# Side-chain changes in an antibody Fv directed at a ferritin-like protein

The starting design is an antibody Fv modelled against helices and adjoining loops of a ferritin-like domain-containing protein from Planctomycetota.

Target: MSRLTTQNIVMELNRAFAEEVEAATRYLHLANAVRGLDRLLVEPVLKEAFTETIQHAEVLAQKIRALGAVPKLEISVQCPAEPLSGREALRQALTFEEAALECYQDILRRVEGDVPLEEFIRSQIAVESEHVAQLKELLDE

Starting design: VH: QVQLVQSGAEVKKPGASVKVSCKAFGYTKSLYILHWVRQAPGQGLEWVGWILSHFDVTKYAQKFQGRVTMTRDTSISTAYMELSRLRSDDTAVYYCARYELGVSDTVVEVWGQGTMVTVSS VL: DIQMTQSPSSVSASVGDRVTIACRASQDILNDLNWYQQRPGKAPQLLIYAGTINVSGVPSRFSGSGSGTDFTLTINSLQPEDFATYYCQQVNPVPMTFGGGTKLEIK

All structures and all effects of sequence changes are computed, not measured. Numbering runs sequentially along each chain and follows no antibody scheme. Binder residues are marked VH or VL, and unmarked residues belong to the target.

The Fv sits over a nonpolar stretch around target L41, which VH L31, VH I33, VH L52, VH Y99 and VH L101 all touch. Polar contacts surround it: VH Y99 hydrogen-bonds to D38, the backbone of VH G102 to R87, VL D32 to the backbone of G36, and VL N92 to R39. VH K29 pairs with D140 but lies near the like-charged R87. Each candidate is built on and compared with the baseline, the best design up to that point.

1. In silico, VH L31F + VL D32E should raise affinity for the target. The phenylalanine keeps the leucine's contacts with L41 and L138 and adds V42, as suits a larger hydrophobic group. The longer glutamate trades the hydrogen bond to G36 for a salt bridge with R39 and rests against R35 and G36. Either change may be responsible, and both enter the baseline.

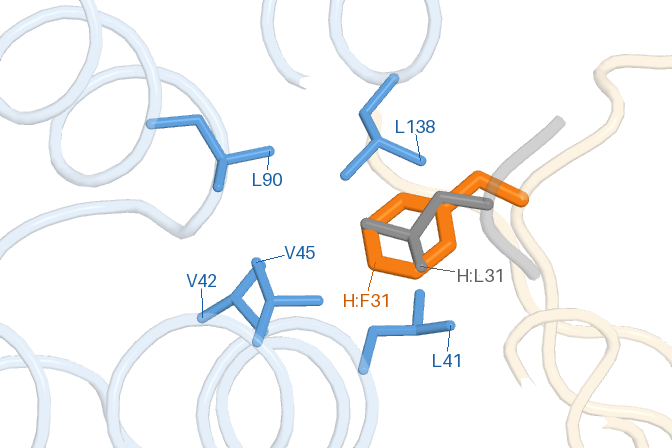
VH L31F, with the old side chain in gray, the new one in orange and target L41, V42, V45, L90 and L138 in blue. Throughout, dashed lines are the polar contacts of just the one model drawn; some don't hold up in repeat predictions, and the text doesn't count them.

2. Carrying VH F31T + VH V103I + VL N92D, the binder is predicted to bind less well than the baseline. The threonine hydrogen-bonds to the backbone of L138 but no longer packs against that residue or V42. VH I103 loses a marginal contact with R87, while VL D92 gains a salt bridge with R39. Lost nonpolar packing may outweigh the new polar bonds, although the three effects cannot be separated.

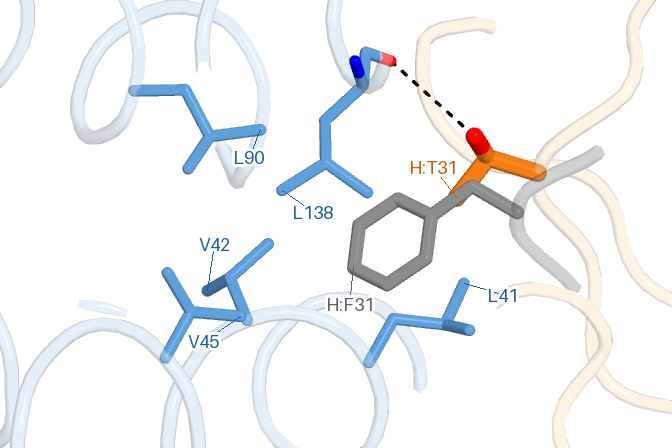
VH F31T beside target L41, V42, V45, L90 and L138.

3. VH Y99F is expected to disfavor complex formation. Removing the hydroxyl removes the hydrogen bond to D38. The ring also leaves L37, keeping only L41, and the Fv shifts on the target. This suggests that a polar link to D38 helps hold the binder in register.

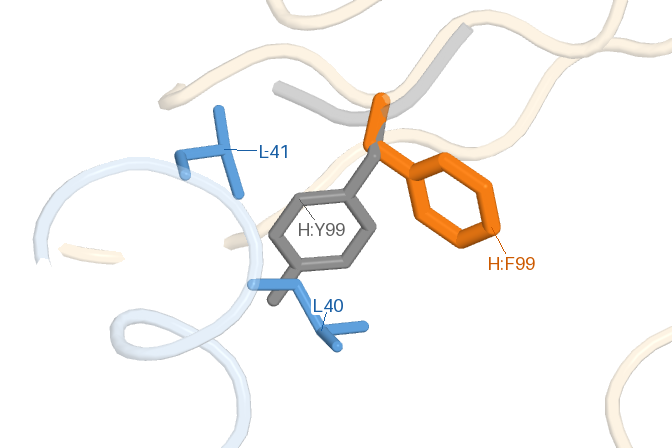
VH Y99F near target L40 and L41, with the old binder laid onto the new pose.

4. In predicted binding, the VH Y99H variant is improved. Histidine gives up L41 but stays against L37, and it hydrogen-bonds to the backbone of D38 as well as to its side chain. Taken with the phenylalanine result, this implies that bonding to D38 matters more here than covering L41. The change is carried forward.

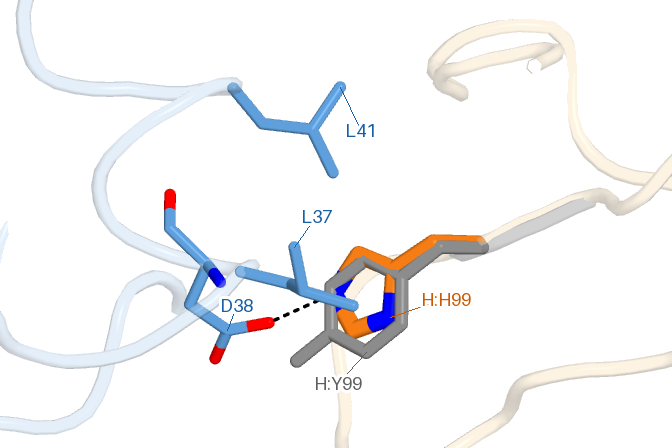
VH Y99H with target L37, D38 and L41.

5. In silico, VH F31Q should sharply lower affinity. In the baseline, the ring lies among L41, V42, L90 and L138, whereas the variant cannot be placed reliably on the target, so its contacts are unknown. A polar amide is presumably a poor partner for this aliphatic cluster.

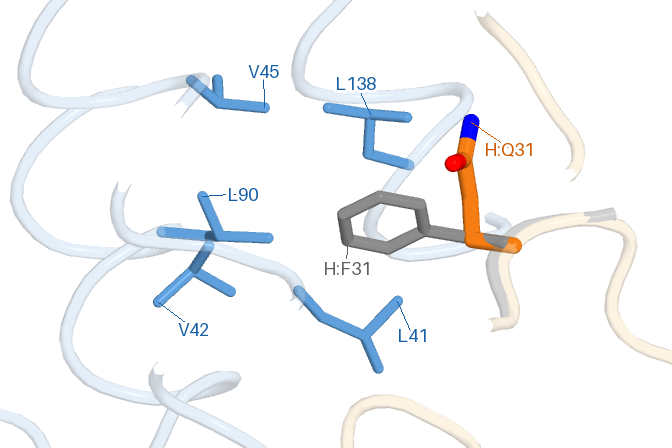
VH F31Q, laid onto the earlier design's pose, among target L41, V42, V45, L90 and L138.

6. With VH S30I + VH I33V + VH G102P, the binder is greatly impaired in modelled binding. Beforehand, the serine only grazes E137, the isoleucine covers L40 and L41, and the glycine backbone bonds to D38 and R87. Afterwards, no dependable arrangement of the complex emerges. Proline restricts the backbone and lacks an amide hydrogen, which makes it a plausible cause, but the other two changes may contribute.

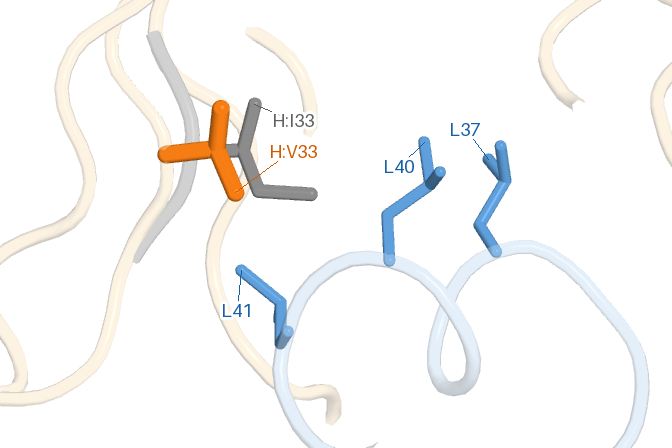
VH I33V beside target L37, L40 and L41.

7. VH F31Y is predicted to disfavor complex formation strongly. Of the phenylalanine's four partners, tyrosine retains only L138. VH H99 also loses its bond to the backbone of D38, and VH L101 leaves L41. The nonpolar cluster seems unable to accommodate the added hydroxyl without disturbing neighboring contacts.

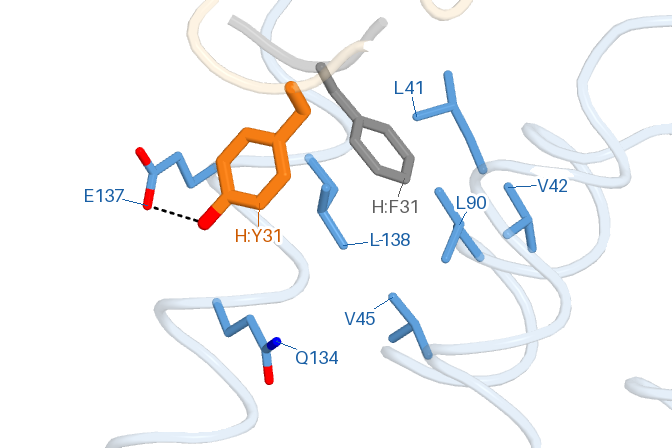
VH F31Y with target L41, V42, V45, L90, Q134, E137 and L138.

8. Binding-wise, the VH I33L + VH H54Y + VH V103A variant is computed to be improved. Each position keeps its partners: the leucine lies on L40 and L41, the tyrosine meets L138, and the alanine remains at the fringe of R87. The contacts therefore do not explain the gain. All three changes join the baseline.

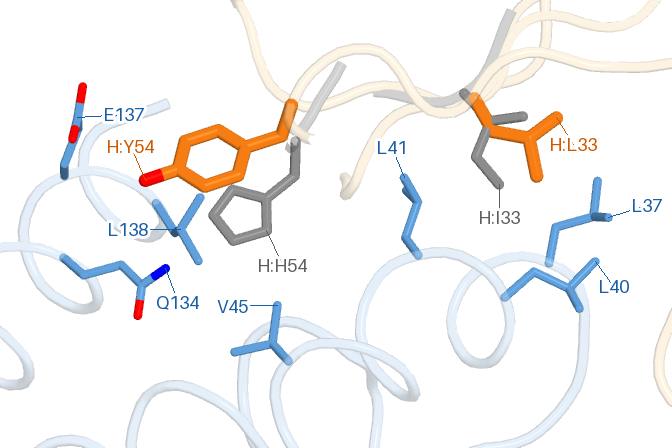
VH I33L + VH H54Y with target L37, L40, L41, V45, Q134, E137 and L138.

9. In silico, VH K29S + VH L101I should lower affinity. Serine removes a positive charge near R87, but it loses the lysine's contact with E141 and scarcely reaches D140. Isoleucine keeps L41 and G86 while exchanging D38 and V42 for R87. Any relief of charge repulsion appears too small to offset the altered packing.

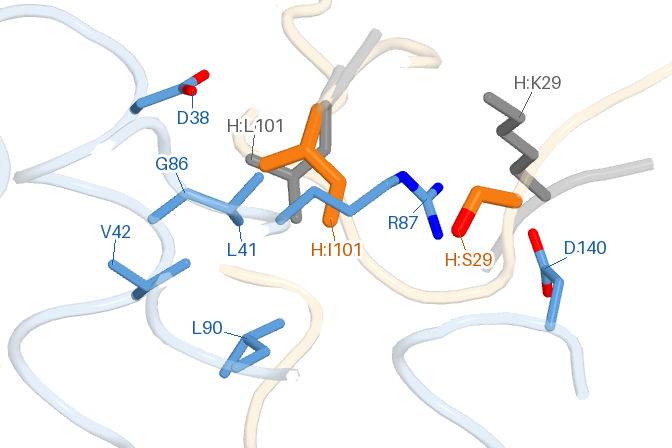
VH K29S + VH L101I with target D38, L41, V42, G86, R87, L90 and D140.

10. Carrying VH L101I alone, the binder is predicted to be impaired relative to the baseline. The isoleucine touches L41, V42, G86 and R87 but not D38, and VH W50 parts from L40. Since the two side chains are isomers, shape is the probable cause: branching next to the backbone may fit this site less well.

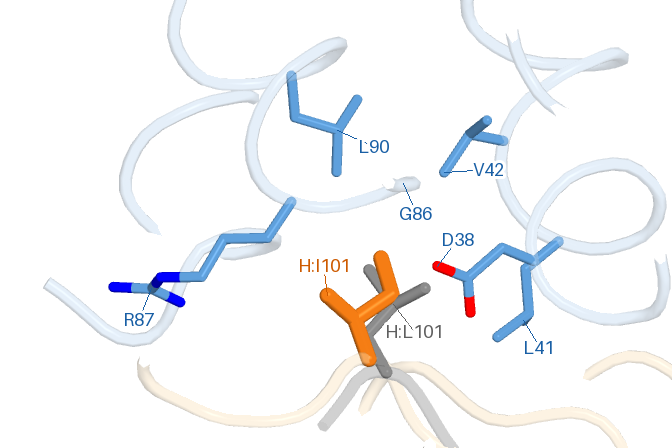
VH L101I among target D38, L41, V42, G86, R87 and L90.

11. VH F55G + VH D105R is expected to favor complex formation. Glycine gives up the ring's contact with V45. Where the aspartate only brushes S85, arginine reaches E88 to form a salt bridge and also hydrogen-bonds to the backbone of P83. A long cation facing an acidic residue is an attractive explanation, though neither change is tested alone. Both are retained.

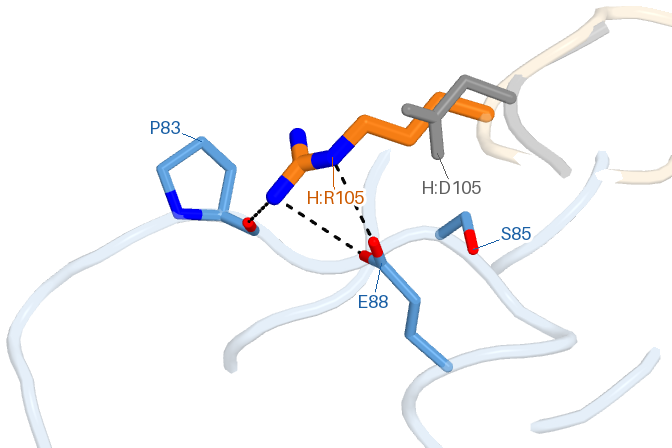
VH D105R with target P83, S85 and E88.

12. In modelled binding, the VH F31W variant is impaired. Tryptophan holds L41, V45 and L138 but loses V42 and L90, and VH Y54 comes away from P44 and L138. The indole is largely nonpolar but is probably too bulky to seat as the phenyl ring does.

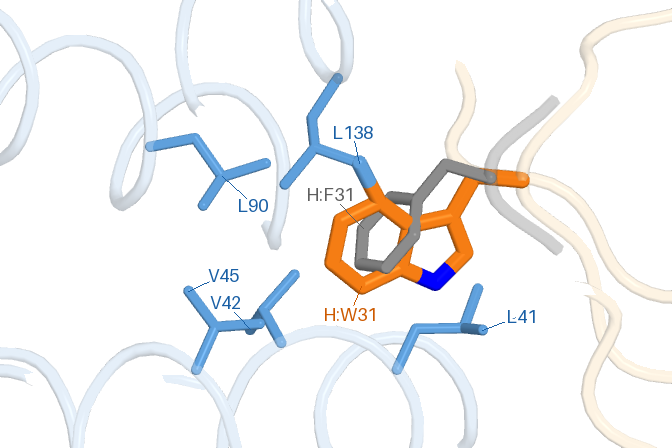
VH F31W among target L41, V42, V45, L90 and L138.

13. In silico, VH Y54A + VH L101V should lower affinity by a large margin. In the current baseline, the tyrosine lies along P44, V45, E48 and L138 and hydrogen-bonds to E48 and Q134, and alanine keeps none of this. The shorter valine loses D38 and V42, and the backbone bonds from VH positions 101 and 102 to R87 disappear. Both sites lose contacts, so the penalty cannot be assigned to either alone.

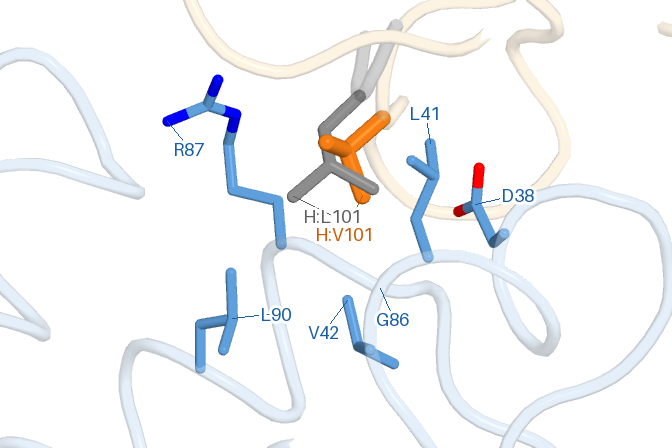
VH L101V with target D38, L41, V42, G86, R87 and L90.

14. With VH G102Y + VH E109D, the binder is expected to bind more weakly than the baseline. The tyrosine rests on D38, and its backbone bonds there instead of to R87. VH L101 also loses its bond to R87, and VH R105 its salt bridge with E88. VH position 109 hardly meets L37 in either form, so a loop disturbed by the loss of glycine is the likelier, though unproven, cause.

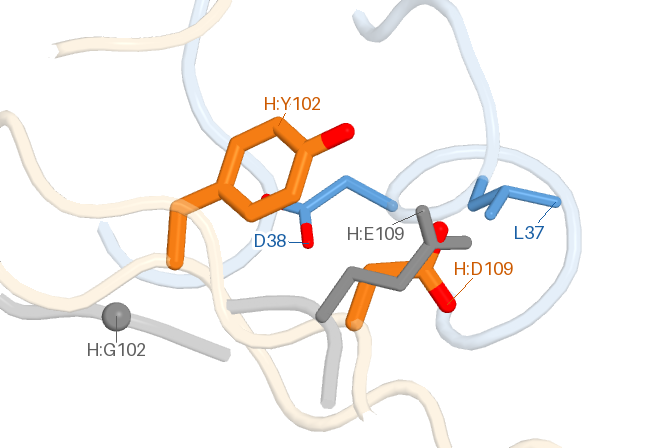
VH G102Y + VH E109D with target L37 and D38.

15. VH S30P is predicted to leave complex formation essentially unaffected. A glancing contact with E137 gives way to packing against D140, which suggests a peripheral position with some tolerance. The change is not adopted.

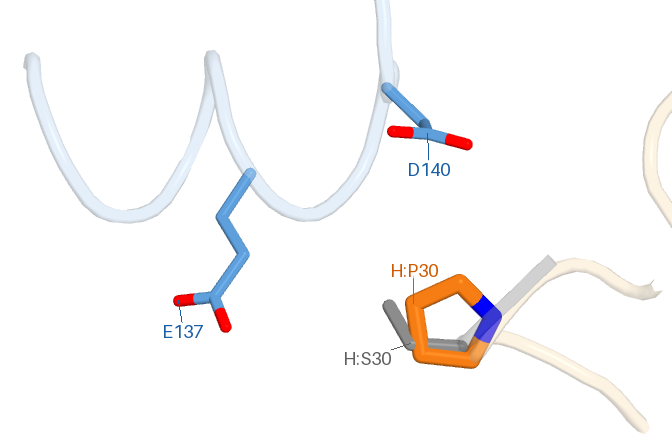
VH S30P beside target E137 and D140.

The best design overall is candidate 11, which is predicted to bind far better than the starting design. It carries L31F + I33L + H54Y + F55G + Y99H + V103A + D105R in VH and D32E in VL.

Final design: VH: QVQLVQSGAEVKKPGASVKVSCKAFGYTKSFYLLHWVRQAPGQGLEWVGWILSYGDVTKYAQKFQGRVTMTRDTSISTAYMELSRLRSDDTAVYYCARHELGASRTVVEVWGQGTMVTVSS VL: DIQMTQSPSSVSASVGDRVTIACRASQDILNELNWYQQRPGKAPQLLIYAGTINVSGVPSRFSGSGSGTDFTLTINSLQPEDFATYYCQQVNPVPMTFGGGTKLEIK

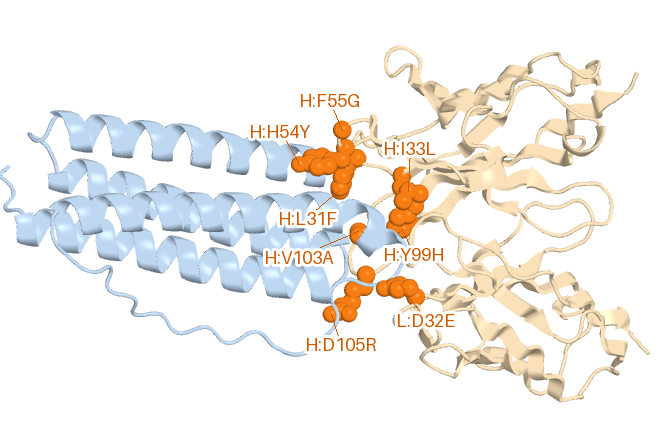
The whole final complex, with the target in pale blue, the binder in pale orange and the side chains that differ from the start as orange spheres.

The predictions favor a binder that fits closely onto the target's nonpolar surface around L41. VH position 31 is best served by phenylalanine, which reaches L41, V42, V45, L90 and L138. VH position 101 prefers leucine to isoleucine, and VH position 99 does best with histidine, which bonds to both the side chain and the backbone of D38. These three preferences are supported by single changes.

With less certainty, because the evidence comes from combined changes, the predictions also favor leucine at VH 33 over L40 and L41, tyrosine at VH 54 bonding to E48 and Q134, and glycine at VH 102 with its backbone bonded to R87. The same holds for complementary charges at the rim, where VH R105 meets E88 and VL E32 meets R39. The computed outcomes argue against polar or oversized groups at VH 31, loss of hydrogen bonding at VH 99, β-branching at VH 101 and, more tentatively, truncating VH Y54 or replacing VH G102.